# Minibinder design against a Francisellaceae acyl-CoA thioesterase

The target was an acyl-CoA thioesterase from Francisellaceae.

Target sequence: MPNEAIYYDKVRPIEVDFENIVHHATYLIWCENSRFNFFENVVGTPIEKFQSNKNIDIVILESNVKYIKSLSLGDKYYVKSRIEKINNLKFKFIDYVYDSKDKICVKGEFIAIGIDSINKKPVRNLVNQLEEYFSSNFSNEDNSIRG

Starting binder sequence: DEIKKAAKEYGLSEEDVKDILELAIKIYEEDPDYPNEEAKEILKKYFKKKGGSKKEFKQGFRLFAKFRQELKWENN

The two are predicted to dock like this:
Amino acid sequence: MPNEAIYYDKVRPIEVDFENIVHHATYLIWCENSRFNFFENVVGTPIEKFQSNKNIDIVILESNVKYIKSLSLGDKYYVKSRIEKINNLKFKFIDYVYDSKDKICVKGEFIAIGIDSINKKPVRNLVNQLEEYFSSNFSNEDNSIRG
Amino acid sequence: DEIKKAAKEYGLSEEDVKDILELAIKIYEEDPDYPNEEAKEILKKYFKKKGGSKKEFKQGFRLFAKFRQELKWENN
Repeated sequence: MPNEAIYYDKVRPIEVDFENIVHHATYLIWCENSRFNFFENVVGTPIEKFQSNKNIDIVILESNVKYIKSLSLGDKYYVKSRIEKINNLKFKFIDYVYDSKDKICVKGEFIAIGIDSINKKPVRNLVNQLEEYFSSNFSNEDNSIRG
Repeated sequence: DEIKKAAKEYGLSEEDVKDILELAIKIYEEDPDYPNEEAKEILKKYFKKKGGSKKEFKQGFRLFAKFRQELKWENN
């Protein structure tokens, strides 16, 4: 999917409890890492660079996480991430965690907004700005490649 | 027929898909953690040289990123 990113990793020793089960809070971190990956690979720039260049702070307002299947030390997993527009101000990160057999393990949905870092007001239509951001740096489009 | 499928899905020529895959493999073999911004610049030059559109550059980079992540997955 051209507007979906996939973040691959495996469960590390620090991420499990004494019973060899991934801590529930760890999945929030994996979802966040996958969103960083989404910015790099779909938006086309690291999230921190996007935020500083645009003077926008992206803020999570609400997290909804469903825990379906547990993971353990050494398990390979991947997270699929995409965004959906909710309205002019809010959008949703959709981050789903899968195991190596493609079974769904965790469903994460995160409602977010952009806040202008200077005037501290909500940013309108941030999803549209993300869609347009990548190609803004293709500055040499009017310079023809000579044969 | 993964090349043809990717070409249709990403709106790219089959030639571009093959070139992007070859680039992803080459970069993976050199450094699986090759800086993403430097790889983006390589693809920017590739599409400028071929007279590609902004849309083709965008979709080509997204396909390249997909290939890089798949290579890491297959070899992890």

All structures and outcomes here are model predictions, and none was tested experimentally.

## The target's N-terminus and Asn41

Predicted affinity improved after Glu9Asp/Gln69Glu. In the binder's first helix, Glu9 had hydrogen-bonded to the backbone of target Met1 and packed on Pro2, whereas the shorter Asp9 only grazed them. In the fourth helix, Glu69 lay against target Tyr8 as Gln69 had. Binder Gln59 and Arg62 gained contact with target Pro2, and binder Lys48 formed a salt bridge to target Asp142, so a small shift in pose may explain the gain. This mutant became the parent.

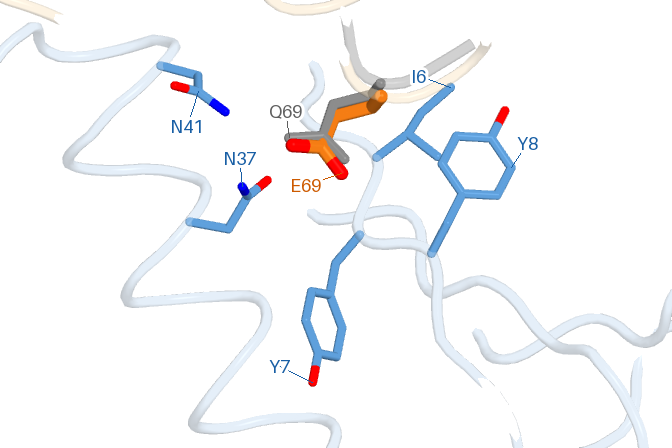
Gln69Glu near target Tyr8, Asn37 and Asn41, with the old side chain gray, the new one orange and target residues blue. In every panel, a dashed line is a polar contact in that particular model; a bond that most other predictions lack is treated as absent in the text.

Phe61Ile/Glu70Arg rendered the binder far less potent in the model, with no reliable pose. In the fourth helix, Phe61 had packed on target Asn41 and Phe134, and Glu70 on Tyr8. Branched isoleucine may fill an aromatic ring's space poorly, though the charge reversal could also have contributed.

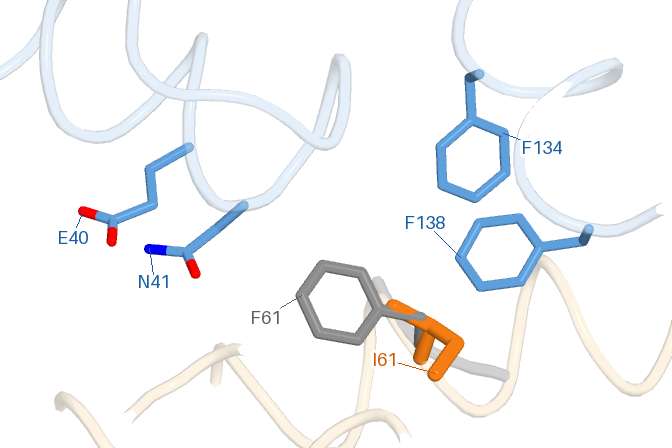
Phe61Ile near target Asn41, Phe134 and Phe138.

## Around target Phe134 and Phe138

The Glu29Lys/Ser53Asn/Lys66His mutant was predicted to bind more avidly than the parent and replaced it. Binder positions 29 and 66, in the second and fourth helices, had no lasting target contact before or after, and loop residue 53 still only brushed target Phe138. Binder Gln59 lost contact with target Pro2. The contacts did not explain the gain.

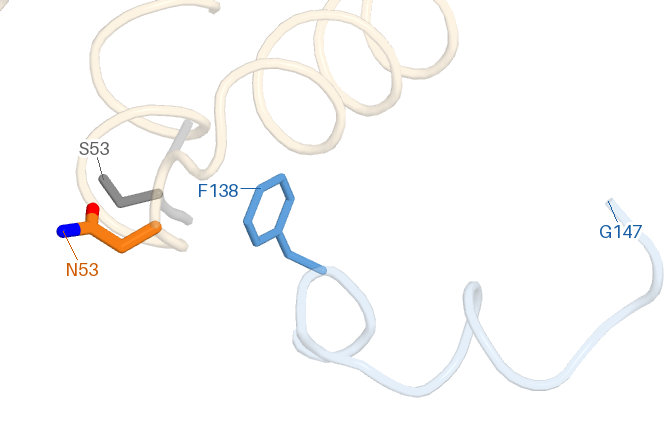
Ser53Asn near target Phe138 and Gly147.

The model suggested that Glu37Phe/Lys40Glu, both in the third helix, left affinity higher than before. Binder Glu37 had scarcely reached target Gly44, but Phe37 packed on target Glu40, Gly44 and Pro46. Binder position 40 lost its hydrogen bond to the Gly44 backbone while staying against target Phe134. A ring plausibly suited the exposed glycine and proline better than a carboxylate, although neither change was isolated. Both were carried forward.

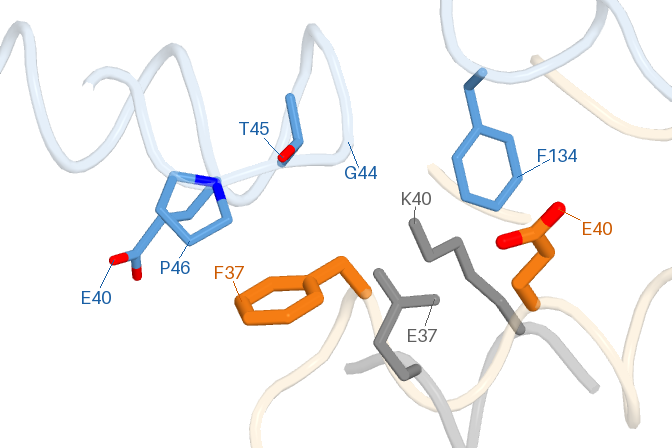
Glu37Phe/Lys40Glu near target Glu40, Gly44, Pro46 and Phe134.

Where Lys54Asp/Lys55Glu was made, early in the fourth helix, computed affinity fell steeply. Asp54 retained the lysine's packing on target Ser135 and Phe138 and added a hydrogen bond to Ser135, while position 55 stayed clear of the target. However, binder Phe37 lost target Gly44, and binder Glu40 moved from target Phe134 to Tyr133. Two new acids may have been unwelcome near the target's acidic C-terminal region.

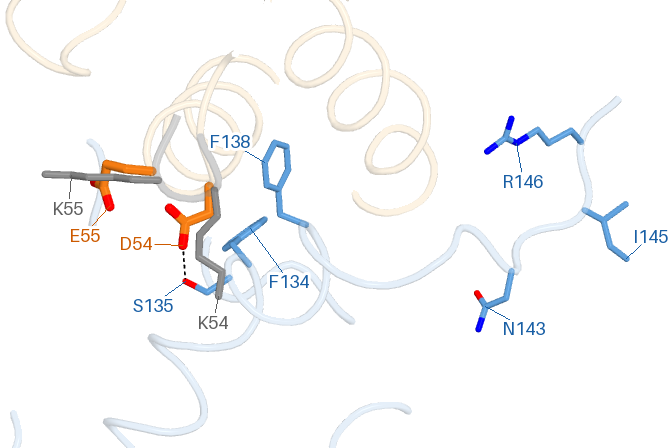
Lys54Asp/Lys55Glu near target Phe134, Ser135 and Phe138.

## The target's Gly44 loop and neighboring helices

Predicted affinity was greatly reduced after Asp9Glu/Phe37Glu, and no dependable pose emerged. Binder Asp9 had packed on target Met1, and Phe37 on target Glu40, Gly44 and Pro46. Both changes restored starting residues, so the setting probably mattered: with binder position 40 now acidic, Glu37 would both remove the ring and concentrate negative charge near target Glu40.

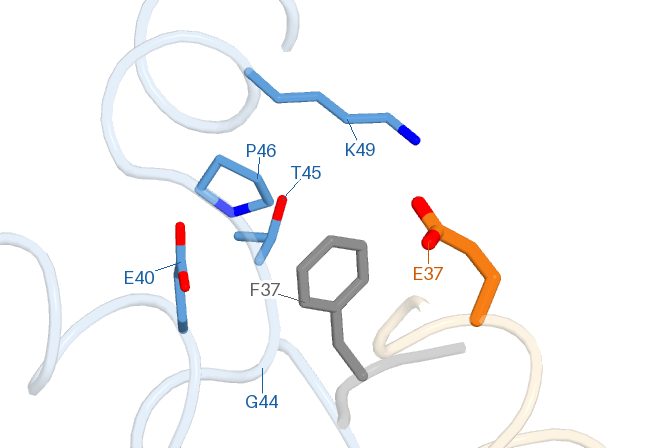
Phe37Glu laid onto the parent's pose, near target Glu40, Gly44 and Pro46.

Lys44Ile/Glu70Trp made the binder much less potent in the prediction. In the third helix, Ile44 packed on target Phe138 as lysine had, and Trp70, like the glutamate, hardly touched target Tyr8. Elsewhere, binder Tyr10 lost target Met1 and binder Phe37 lost target Gly44. The added hydrophobicity brought no new contact at either position, and the cause of the distant losses was unclear.

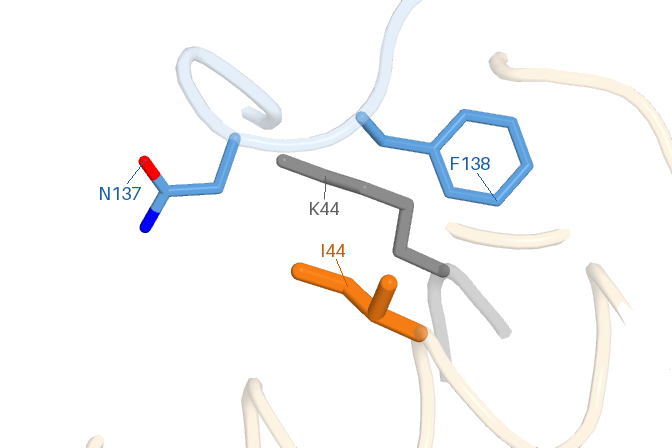
Lys44Ile near target Asn137 and Phe138.

The Asn36Arg/Ala65Leu mutant was expected to bind far less avidly than the parent, and could not be placed with confidence. From the binder's third helix, Asn36 had hydrogen-bonded to target Asn41, while Ala65 packed on it from the fourth. Larger side chains may have crowded this close approach.

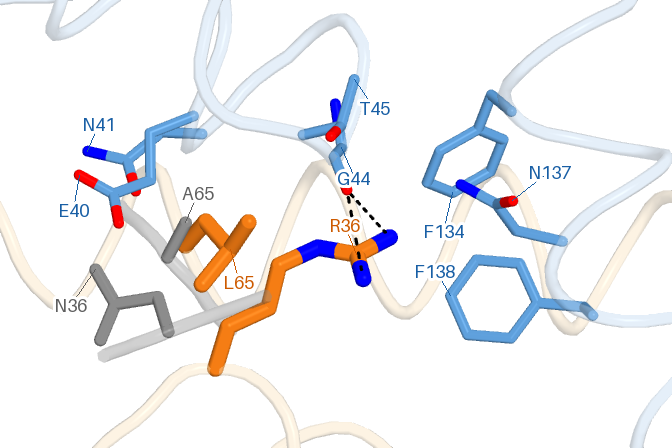
Asn36Arg/Ala65Leu near target Glu40, Asn41 and Gly44.

The model put affinity far lower after Phe61Tyr/Arg62Tyr and found no convincing pose. Binder Phe61 had packed on target Asn41, Gly44 and Phe134. Arg62 had hydrogen-bonded to target Asn3 and the backbones of Pro2 and Val42, and formed a salt bridge with Glu131. Tyrosine could hardly reproduce that network, and a hydroxyl at 61 may have lacked room.

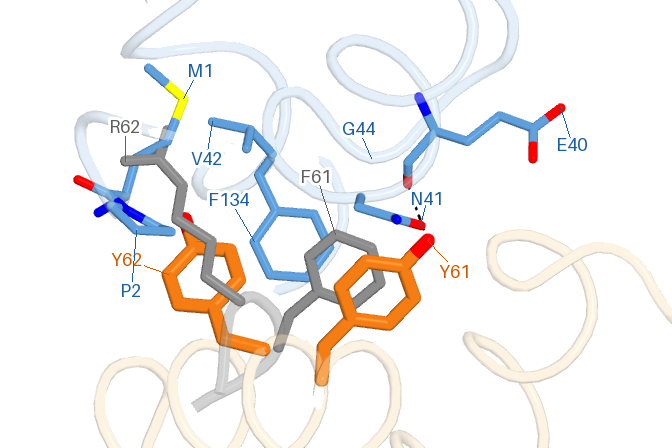
Phe61Tyr/Arg62Tyr near target Pro2, Asn41, Val42 and Phe134.

## Target Pro2, Glu131 and the surrounding surface

With Gln59Ala/Glu70Arg, modelled affinity dropped sharply. In the fourth helix, Gln59 had packed on target Pro2, but Ala59 met Met1 instead, and Arg70 lost the glutamate's faint contact with target Tyr8. Binder Tyr10 lost its packing and hydrogen bond with Met1 as the contacts there rearranged. Alanine may have been too small to hold the proline, but Glu70Arg had also appeared in an earlier unfavorable mutant.

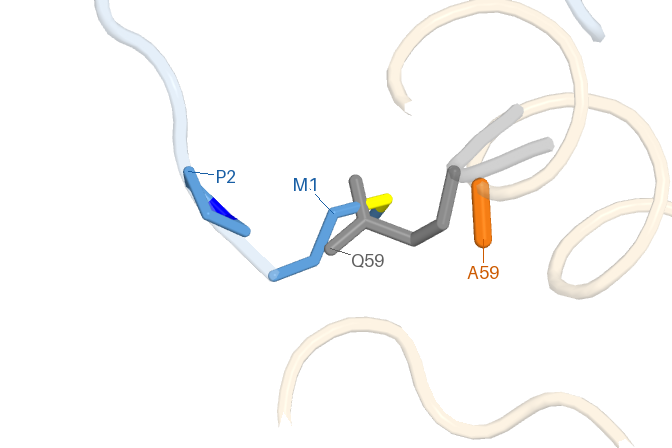
Gln59Ala near target Met1 and Pro2.

Computed affinity was much reduced after Lys48Phe/Phe61Asp, with no trustworthy pose. Binder Lys48 had packed on target Phe138 from the third helix. Asp61 would put a charge where a ring had covered target Gly44 and Phe134, probably the costlier change, although Phe48 was not tested alone.

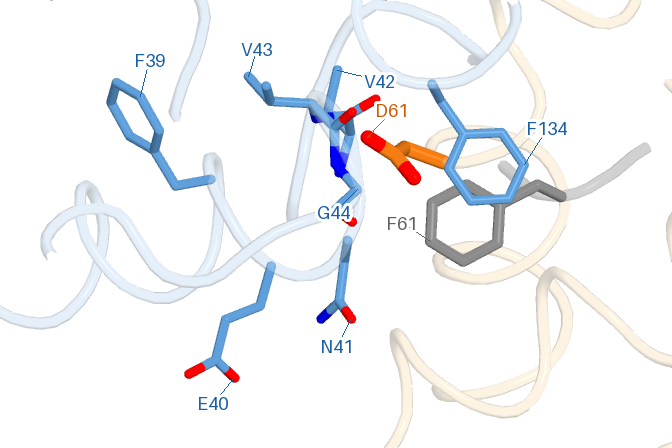
Phe61Asp laid onto the parent's pose, near target Asn41, Gly44 and Phe134.

Lys48Asn/Lys58Arg left the binder far less potent, according to the model. Asn48 still packed on target Phe138. In the fourth helix, Arg58 kept the lysine's salt bridge to target Glu131, added another to Glu132, and exchanged packing on Ser135 for a hydrogen bond. These apparently favorable contacts did not account for the decline.

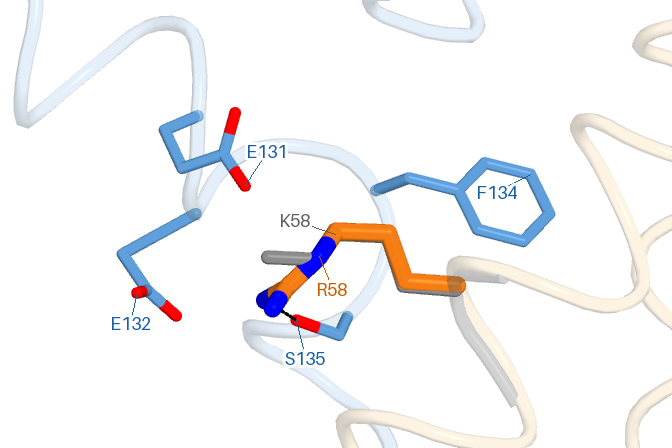
Lys58Arg near target Glu131, Glu132 and Ser135.

The Asp9Asn/Phe47Leu mutant was predicted to bind much less avidly than the parent, and its placement was uncertain. Binder Asp9 had touched target Met1, and Phe47, in the third helix, had packed on target Phe138. Leucine may have weakened that aromatic contact or the binder's own core, while asparagine removed a charge near the target's N-terminus.

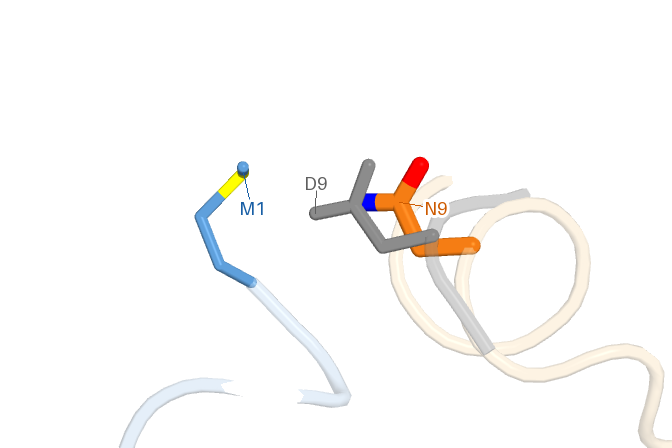
Asp9Asn beside target Met1.

The model suggested that Tyr10Lys/Lys44Arg left affinity far below the parent's. In the first helix, Tyr10 had packed on target Met1 and Pro2 and hydrogen-bonded to the Met1 backbone, whereas Lys10 only hydrogen-bonded to target Asn3. Binder Asp9 also lost Met1, and Gln59 lost Pro2. Since Arg44 still packed on target Phe138, loosening around the target's N-terminus seemed the likelier cause.

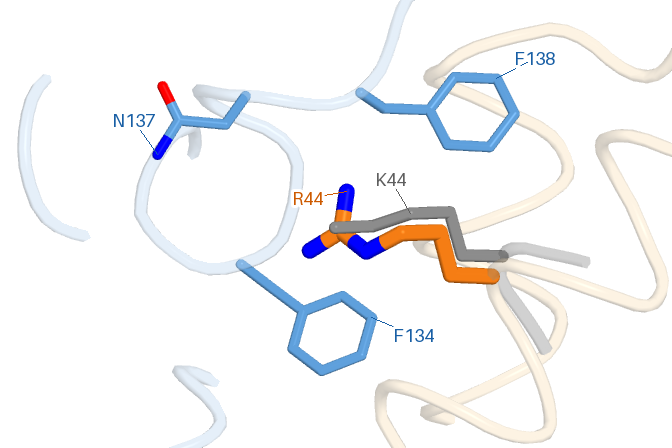
Lys44Arg near target Phe134, Asn137 and Phe138.

Where Glu40Leu/Arg62Ala was made, predicted affinity plunged and no secure pose remained. Binder Glu40 had packed on target Phe134, something leucine might also manage. Alanine, however, could supply none of Arg62's polar links to target Pro2, Asn3, Val42 and Glu131, making it the more probable cause.

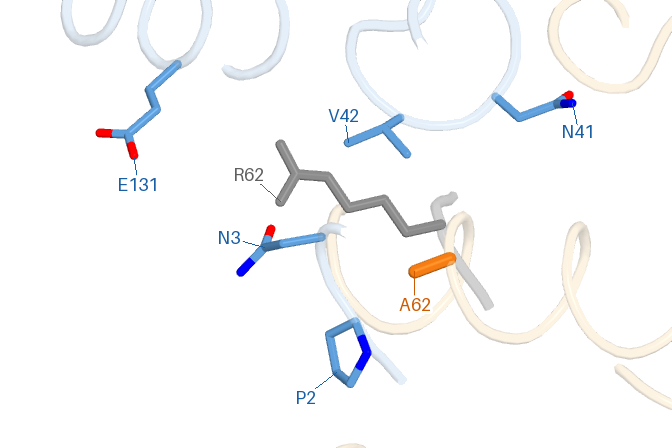
Arg62Ala near target Pro2, Asn3, Val42 and Glu131.

Modelled affinity improved after Val17Ala/Gln59Leu. Binder position 17, in the second helix, made no persistent target contact as either residue. Leu59 packed on target Pro2 as glutamine had, and its nonpolar side chain may have matched the proline ring better, although an indirect effect of Ala17 remained possible. This mutant became the parent.

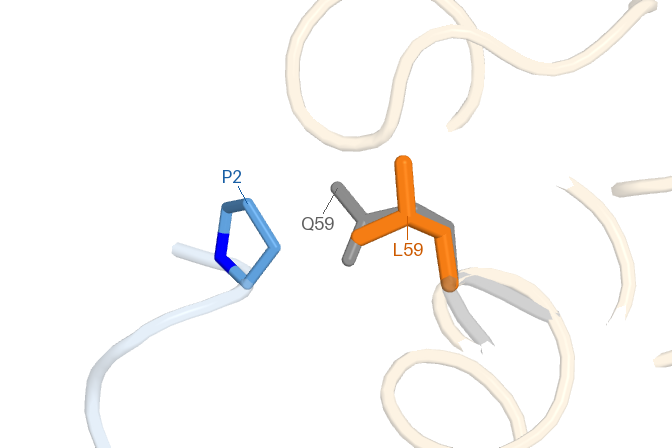
Gln59Leu beside target Pro2.

Arg62Lys/Glu69Pro rendered the binder far less potent in the model, which gave no credible pose. Lysine kept the charge at binder position 62 but lacked arginine's broad hydrogen-bonding group. Binder Glu69 had by now been hydrogen-bonding to target Asn41, and proline would both remove that bond and probably distort the fourth helix.

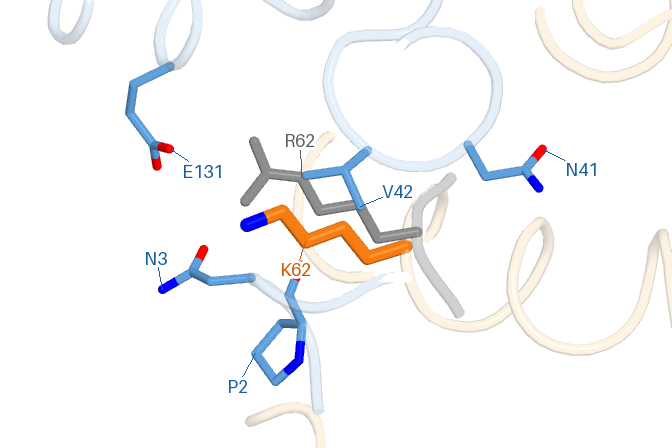
Arg62Lys laid onto the parent's pose, near target Pro2, Asn3, Val42 and Glu131.

## The interface as a whole

The best design was the Val17Ala/Gln59Leu mutant, which also carried Glu9Asp/Gln69Glu, Glu29Lys/Ser53Asn/Lys66His and Glu37Phe/Lys40Glu. It was predicted to bind far better than the starting binder, with a confidently modelled interface.

Final binder sequence: DEIKKAAKDYGLSEEDAKDILELAIKIYKEDPDYPNFEAEEILKKYFKKKGGNKKEFKLGFRLFAHFREELKWENN

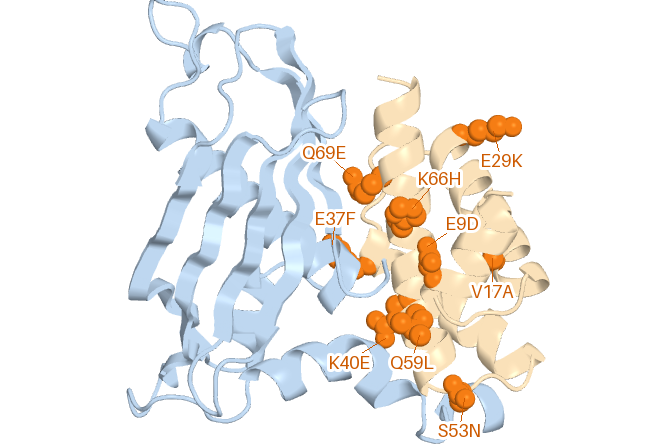
The final complex, with the target pale blue, the binder pale orange and side chains that differ from the start as orange spheres.

The predictions favored aromatic binder residues over the target's nonpolar patches: Phe61 and Phe57 on Phe134, Phe47 and Phe57 on Phe138, and Phe37 on Gly44 and Pro46. At the target's N-terminus they favored binder Tyr10 and Leu59, with Arg62 linking that segment to target Val42 and Glu131. Around target Asn41, the preferred design had compact Asn36 and Ala65 and a hydrogen bond from Glu69. Binder lysines 44, 48 and 54 bordered target Phe138, and Lys58 paired with target Glu131.

The predictions disfavored mutants that replaced binder Phe61, Arg62, Tyr10 or Glu70, enlarged positions 36 and 65, made 54 and 55 acidic, or put proline at 69. Because changes always came in groups, these preferences remained inferences for any single position, and extra polar contacts alone did not ensure better predicted binding.